Changing a nanobody against the antitoxin VbhA domain-containing protein of Planctomycetota

The surface we looked at is built mostly from helices, with two loop stretches at its edges. It offers greasy patches, several acidic side chains and a few basic ones. The target is an antitoxin VbhA domain-containing protein from Planctomycetota, and the binder is a nanobody. Both the structures and the verdicts were computed, not measured: each change was judged by how a structure prediction model scored the interface.

The target sequence, which may be one domain of the protein: MSATATPSVLDRMLDPVRDCLTPEVARRILALRADPVTQAKLDEYAEKNAGGTITPAELDEYDAMVQAGNMIAVLQAKARAVVGR

The starting nanobody, the first parent sequence: QVQLVESGGGLVQAGGSLRLSCAVSGRTSLVSFVGWFRQAPGKEREFVAGIILVTGDTYVADSAKGRFTISRDNAKNSVYLQMDSLKPEDTALYYCAARGAGWATDPSDPSKFHYWGQGTQVTVSS

Predicted complex (target, then binder):
């Protein structure tokens, strides 16, 4: 049974991004961080979800924010490969 | 809603091994980073190991490096902590914890984790 199939698919789909990155661009990708407003919203939604008070519209936005963060994490992993990590 | 359930704790002799499991259920798409914390009596909760689910990148505390390995099975929505070469000082209540921001820069900060399990006891006898 494959232990990592779902994350492996996204990771595989984005693997070609390595060829698009110069070391300079890769370093800028590695420096990406959630801004304070975004981080505060993530914390708010996480607390509401844990407490059972999140609305359906808020939950959809929260899910979208989490998936965007997943995309950023994958891009940063590819950028690390470019700069020799 | 996100729920975490730990299992695999128990009593083991020093030098032995245990494998802890953390099952993630509910809206699992909201979970991007899973970590293991532990708390011994009279001590603060401390980070042990963590993993970014989408990349497989891992973080392991210095006290556990070389002895503990964190892994994932995203198809089963589960995270595992393989603990080898166990010592009596590893005795603690082990907690699984999760958050939705997988690229966070400080994996050891428990205030960044919003979902917590109830814990599983690991006891290492001499």
């Amino acid at each position: 049974m494959s232990a990592t199939a779902t994350p492996s698919v996204l990771d595989r789909m984005l693997d070609p991004v390595r060829d698009c990155l110069t070391p300079e661009v890769a370093r800028r990708i590695l420096a990406l961080r959630a801004d304070p407003v975004t981080q505060a919203k993530l914390d708010e939604y996480a607390e509401k979800n844990a407490g059972g008070t999140i609305t359906p519209a808020e939950l959809d936005e929260y899910d979208a924010m989490v998936q965007a963060g997943n995309m950023i994490a994958v891009l940063q992993a590819k950028a690390r490969a470019v700069v020799g990590r | 809603q996100v729920q975490l359930v730990e299992s695999g704790g128990g009593l083991v002799q020093a030098g032995g091994s245990l494998r802890l499991s953390c099952a993630v259920s509910g809206r699992t798409s909201l979970v991007s980073f899973v970590g293991w914390f532990r708390q011994a009596p009279g001590k603060e909760r401390e980070f042990v190991a963590g993993i970014i689910l989408v990349t497989g990148d891992t973080y392991v505390a210095d006290s556990a490096k070389g002895r503990f390995t964190i892994s994932r099975d995203n198809a089963k929505n589960s995270v595992y902590l393989q603990m080898d070469s166990l010592k009596p000082e590893d005795t603690a209540l082990y907690y699984c914890a999760a958050r939705g921001a997988g690229w966070a820069t400080d994996p050891s900060d428990p205030s960044k984790f919003h979902y917590w399990g109830q814990g599983t006891q690991v006891t290492v006898s001499s």

Residues are counted straight along each chain. On the target, L59, Y62, D63 and Q67 faced the nanobody's CDR1, while N70, A73, V74 and R80 faced CDR2. CDR3 reached R33, A34, G69 and I72 on one side and A46, N49 and A50 on the other. In the starting model, binder W103 sat in the first of those CDR3 sites, binder R27 paired with target D63, and binder D57 paired with target R80.

Variant 1. The mutations were R to Q at position 27 and L to V at position 30, both in CDR1. The modelled interaction was essentially unchanged, and the parent sequence stayed. R27 had formed a salt bridge with target D63 and touched L59; Q27 hydrogen-bonded to N49 instead. V30 kept L30's contact with Y62 but lost the one with D63. The new hydrogen bond may have made up for the lost charge pair.

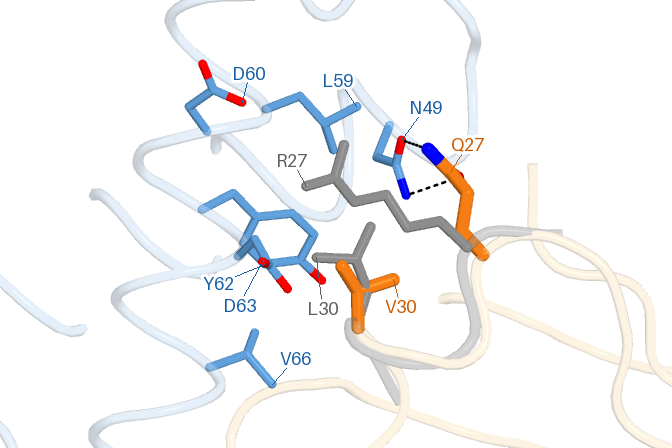
Close-up of R27Q and L30V near target residues N49, L59, Y62 and D63, with the old side chains gray, the new ones orange and the target blue. Throughout, dashed lines are the polar contacts of just the one model drawn; some don't hold up in repeat predictions, and the text doesn't count them.

Variant 2. Here S became D at 29, L became F at 53, T became A at 105 and Y became L at 115. By the score it was level with the parent, which was kept. S29 had hydrogen-bonded to target D63; D29 put a second negative charge there, though its backbone bond to Q67 survived. L115 kept the contact with A50 but lost Y115's hydrogen bonds to N49 and Y62. Positions 53 and 105 touched nothing steadily. Those losses would suggest a penalty, so the contacts do not explain the tie.

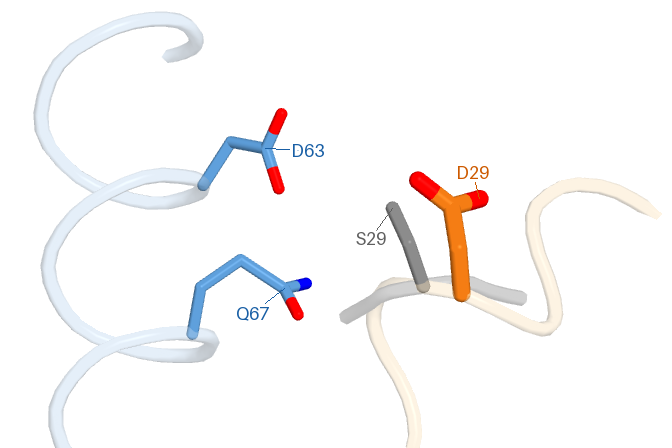
Close-up of S29D beside target residues D63 and Q67.

Variant 3. Four mutations came together: I to M at 52, L to H at 53, T to S at 55 and T to S at 105. Binding was predicted to be greatly impaired, so none was carried forward. T55 in CDR2 had rested against target A73, V74 and A77; S55 held only V74. M52 grazed A73 just as I52 had, and the other two sites had no steady contact. Serine lacks threonine's methyl group, which may account for part of the loss, though hardly all of so large a drop.

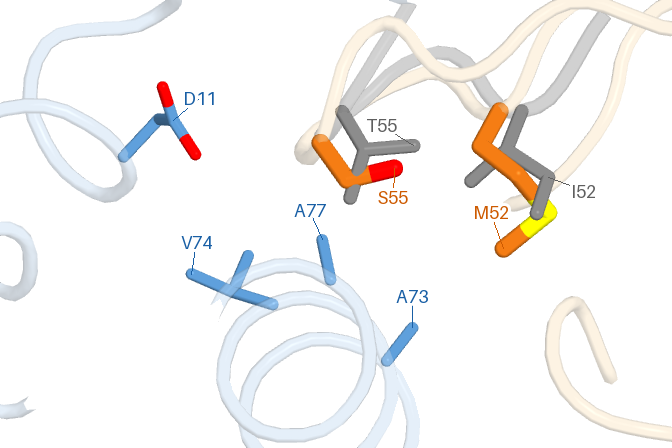
Close-up of I52M and T55S near target residues A73, V74 and A77.

Variant 4. All four mutations fell in CDR3: A to N at 101, G to A at 102, W to F at 103 and A to G at 104. The modelled interaction got stronger, and all four entered the parent sequence. N101 hydrogen-bonded to target Q39 and settled on L42, which A101 had only brushed. F103 kept W103's contacts with R33, A34, G69 and I72, gained L32 and gave up A73. Phenylalanine is the smaller aromatic and may have fitted this pocket better, but the four effects cannot be separated.

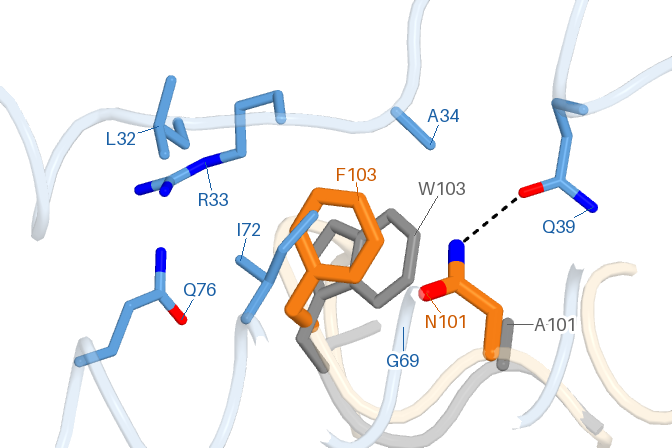
Close-up of A101N and W103F near target residues L32, R33, A34, Q39, G69 and I72.

Variant 5. This one carried S to G at 29, L to T at 30, G to N at 100 and G to K at 104. It was far inferior by the score, and the parent stood. G29 lost the hydrogen bonds to target D63 and Q67, and T30 kept Y62 but not D63. N100 gained contacts, including side-chain hydrogen bonds to Y62 and to the backbone of L42. K104 lost G104's light touch on L32 and R33, possibly because lysine and R33 are both positively charged.

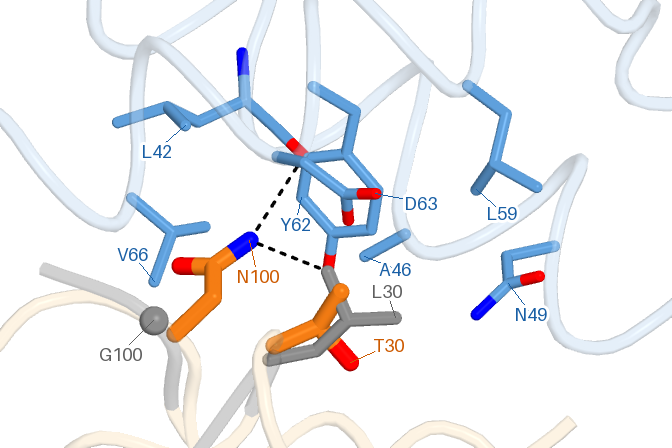
Close-up of L30T and G100N near target residues L42, Y62, D63 and V66.

Variant 6. The set was L to N at 30, V to I at 54, G to I at 56 and F to M at 103. The predicted binding fell sharply, and the parent was retained. Several contacts had actually been added: N30 hydrogen-bonded to target N49 and D63, I54 reached L10, and I56 met T6 and P7. M103 kept L32, R33, A34 and I72 but lost G69. Losing the aromatic ring at 103 may have mattered more than the gains.

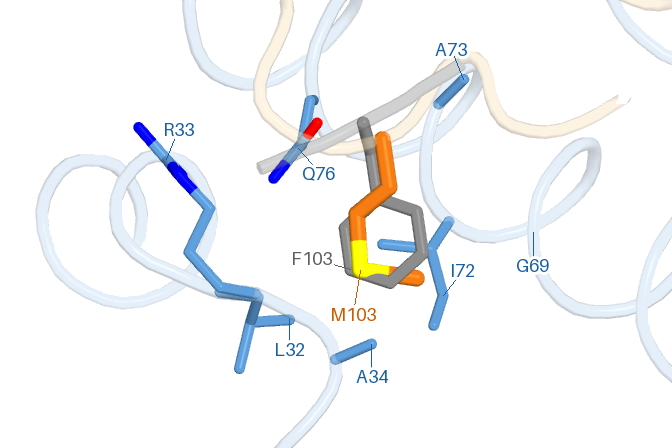
Close-up of F103M near target residues L32, R33, A34, G69 and I72.

Variant 7. A single mutation was made, S to D at position 108 in CDR3. It made no real difference to the modelled interaction, and S108 remained. Neither residue had a steady contact with the target, so the added negative charge probably had nothing nearby to act on.

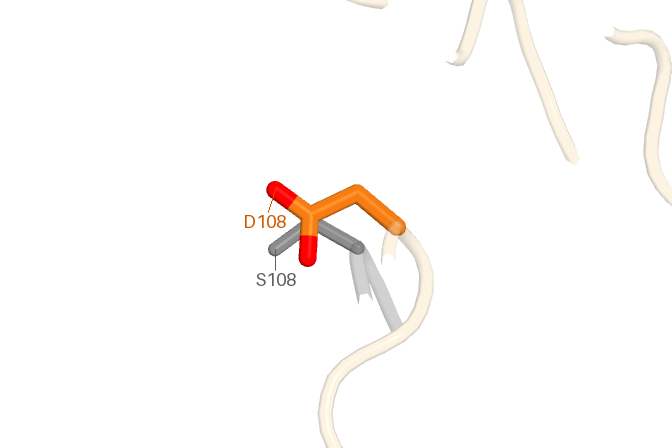
Close-up of S108D, with no target residue near enough to be drawn.

Variant 8. S went to V at 29, V to Y at 54, F to Y at 103 and Y to N at 115. The result was inferior by the score, so the parent was kept. V29 lost the hydrogen bond to target D63, and N115 lost those to N49 and Y62, but variant 2 had lost the same bonds at no cost. Y54 gained L10 and gave up V74. Y103 kept every contact of F103 and added A73, yet its polar hydroxyl may have sat poorly among mostly greasy neighbours.

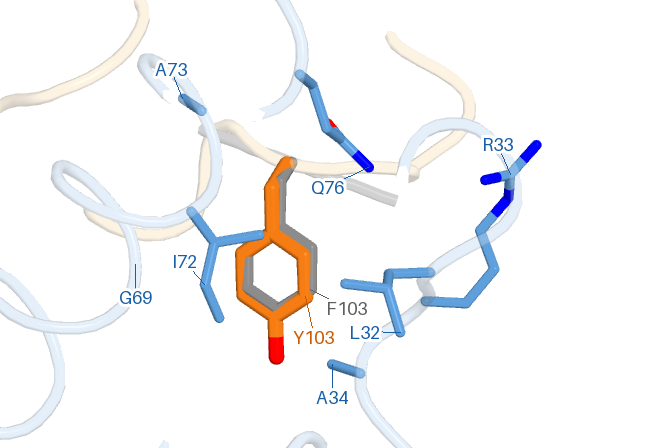
Close-up of F103Y near target residues L32, R33, A34, G69, I72 and A73.

Variant 9. The mutations were S to A at 32, R to G at 99, T to V at 105 and P to E at 110. This variant was predicted to improve binding, and all four joined the parent. A32 in CDR1 gave up S32's hydrogen bond to target N70, leaving a light touch on N70 and V66. The three CDR3 sites had no steady contact before or after. F103 regained A73, and that extra greasy contact may have helped, but the source of the gain is unclear.

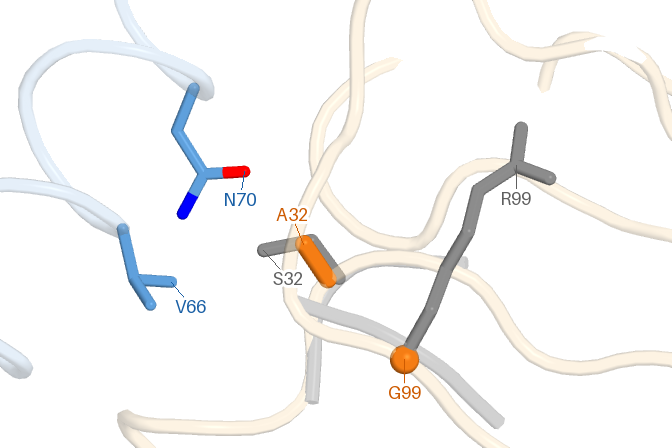
Close-up of S32A and R99G near target residues V66 and N70.

Variant 10. Two CDR3 residues changed, P to L at 107 and F to Y at 113. The score favoured the variant over its parent, and both mutations were carried forward. Neither position touched the target in either form; the only shift was N101 settling on L42 again. Swapping proline for leucine frees the backbone, which may have let the loop settle differently, but the contacts do not show why the score rose.

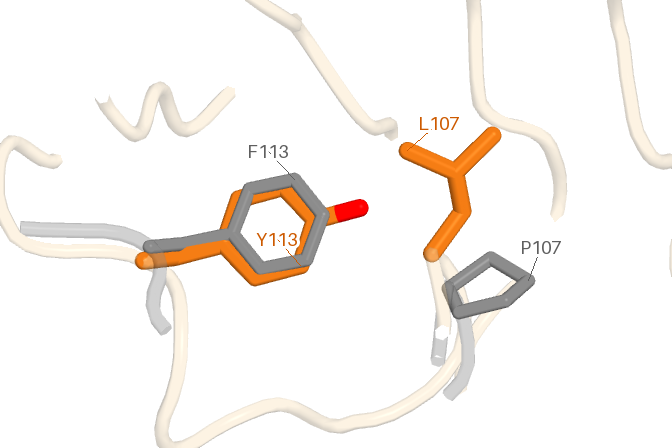
Close-up of P107L and F113Y, with no target residue near enough to be drawn.

Variant 11. This variant combined G to N at 56, T to S at 58, G to H at 100 and G to A at 104. It finished on a par with the parent, which did not change. H100 hydrogen-bonded to target D43 and Y62, and the N56 side chain bonded to the backbone of T6. Meanwhile T55 lost A73, and F103 lost both G69 and A73. The new polar contacts may simply have balanced the lost greasy ones.

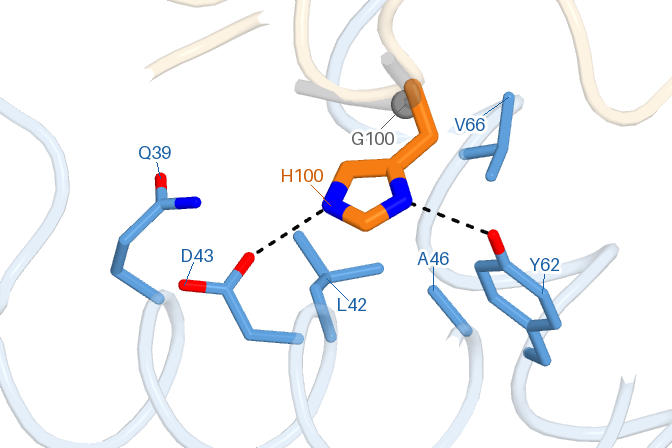
Close-up of G100H near target residues L42, D43 and Y62.

Variant 12. F was changed to I at 33, L to P at 53, D to N at 106 and S to D at 108. The score barely distinguished it from the parent, so nothing was adopted. P53 grazed target T4, while the other three sites touched nothing steadily. Elsewhere, the backbone of G104 gained a hydrogen bond to R33 and N101 lost L42. One small gain against one small loss would fit a tie.

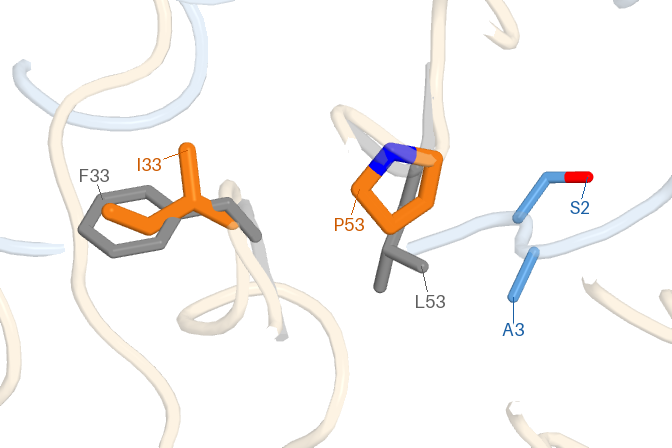
Close-up of F33I and L53P near target residues S2 and A3.

Variant 13. G became F at position 100, alone. The modelled interaction got much weaker, and G100 stayed. The glycine had only skimmed target V66, whereas F100 pressed on A46 and Y62. Here the effect belongs to one mutation: more contact, much poorer score. Phenylalanine is bulky and, unlike the histidine of variant 11, cannot hydrogen-bond through its side chain, which may be why it suited this spot badly.

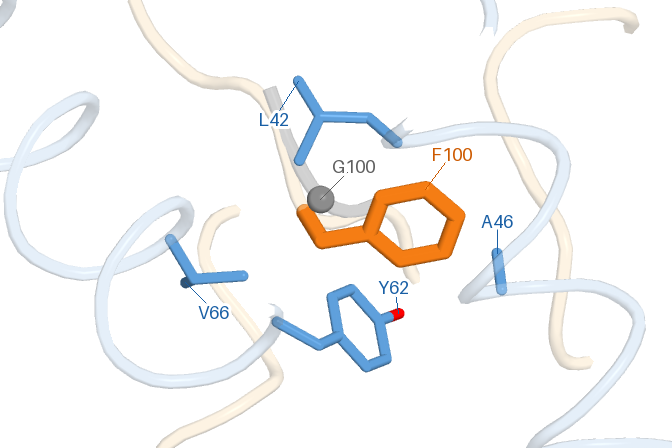
Close-up of G100F near target residues A46, Y62 and V66.

Variant 14. Again there was one mutation, A to G at position 102. No meaningful change was predicted, and A102 was kept. Alanine had lightly touched target G69, N70 and A73; glycine still met G69 and A73, while N101 let go of L42. With only a methyl group removed, a small effect is unsurprising.

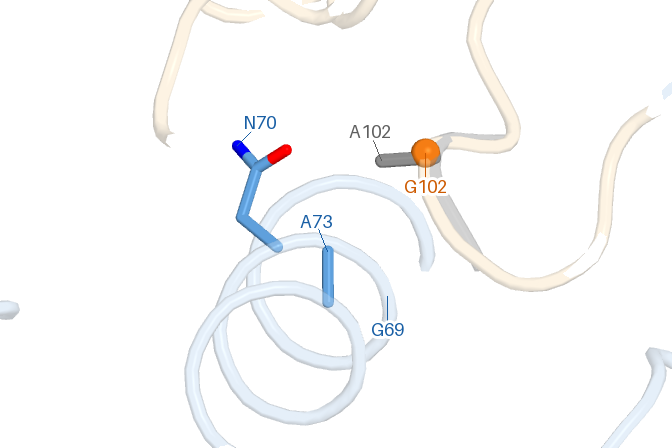
Close-up of A102G near target residues G69, N70 and A73.

Variant 15. F to I at position 33, part of variant 12, was now tested alone. It was superior by the score and entered the parent sequence. Neither residue touched the target. As in variant 12, G104's backbone bonded to R33 and N101 lost L42, so these contacts cannot explain why only this variant rose. Isoleucine's smaller side chain may have packed better within the nanobody itself.

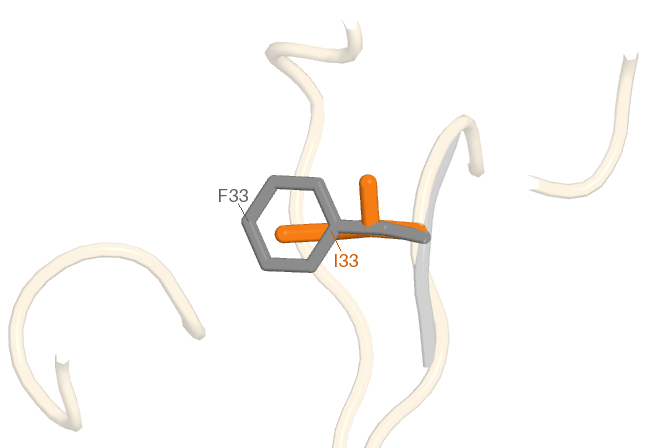
Close-up of F33I, with no target residue near enough to be drawn.

Variant 16. The last set was L to N at 30, F to W at 103, K to F at 112 and Y to W at 115. Binding was predicted to be severely impaired, and the parent was left alone. N30 gained hydrogen bonds to target N49 and D63 but lost L59. W103 lost A73, W115 lost the hydrogen bonds to N49 and Y62, and F112 only grazed Q39. G104's backbone bonds to R33 and Q76 also went. The larger tryptophans may have disturbed the fit, though no single mutation can be blamed.

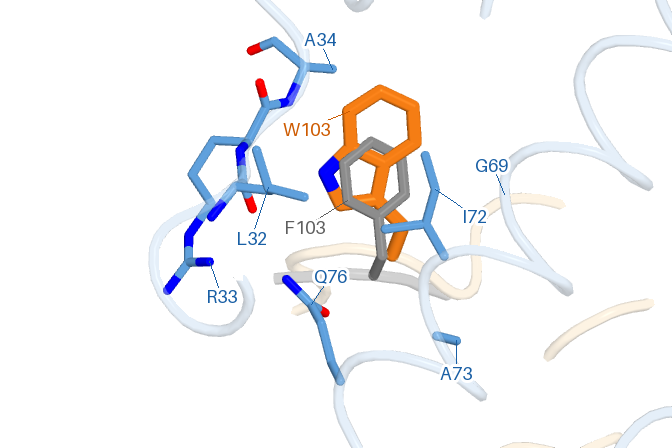
Close-up of F103W near target residues L32, R33, A34, G69, I72 and A73.

The best design was therefore variant 15, which scored far above the starting nanobody and whose modelled interface was confident. Whether it binds in reality is unknown. Its sequence: QVQLVESGGGLVQAGGSLRLSCAVSGRTSLVAIVGWFRQAPGKEREFVAGIILVTGDTYVADSAKGRFTISRDNAKNSVYLQMDSLKPEDTALYYCAAGGNAFGVDLSDESKYHYWGQGTQVTVSS

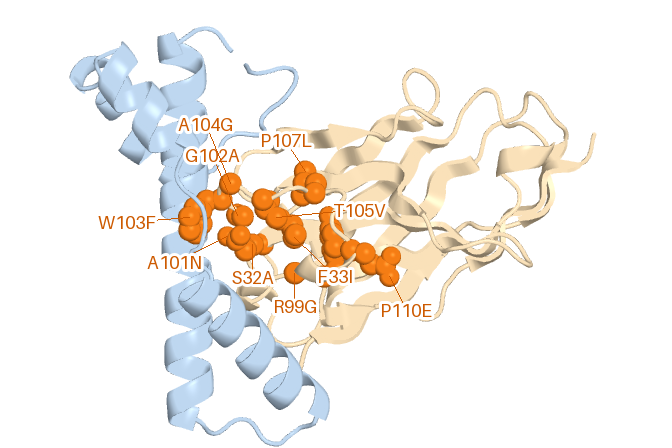
The whole final complex, with the target pale blue, the binder pale orange and the side chains that differ from the start shown as orange spheres.

What does this target want from a binder? The predictions favor phenylalanine at 103, set among target L32, R33, A34, G69, I72 and A73. Tryptophan, tyrosine and methionine there all belonged to poorer-scoring sets, though always with other mutations. Position 100 favors glycine: phenylalanine alone did great harm, while histidine was tolerated in company.

In CDR1, a greasy residue at 30 suits target L59 and Y62. Valine was tolerated, but asparagine appeared in two far weaker sets and threonine in one. R27 and S29 both address target D63, yet each could be replaced without a clear penalty in at least one set. In CDR2, threonine at 55 is the cautious choice beside A73 and V74, and D57, never varied, pairs with R80. Y115 links to N49 and Y62, but leucine there did no evident harm.

Residues away from the target count too. Isoleucine at 33 helped on its own, and the changes at 107 and 113 helped as a pair, all without touching the target. The main things to avoid are bulk at 100, polar replacements at 30, and the assumption that more contacts mean a better predicted binder.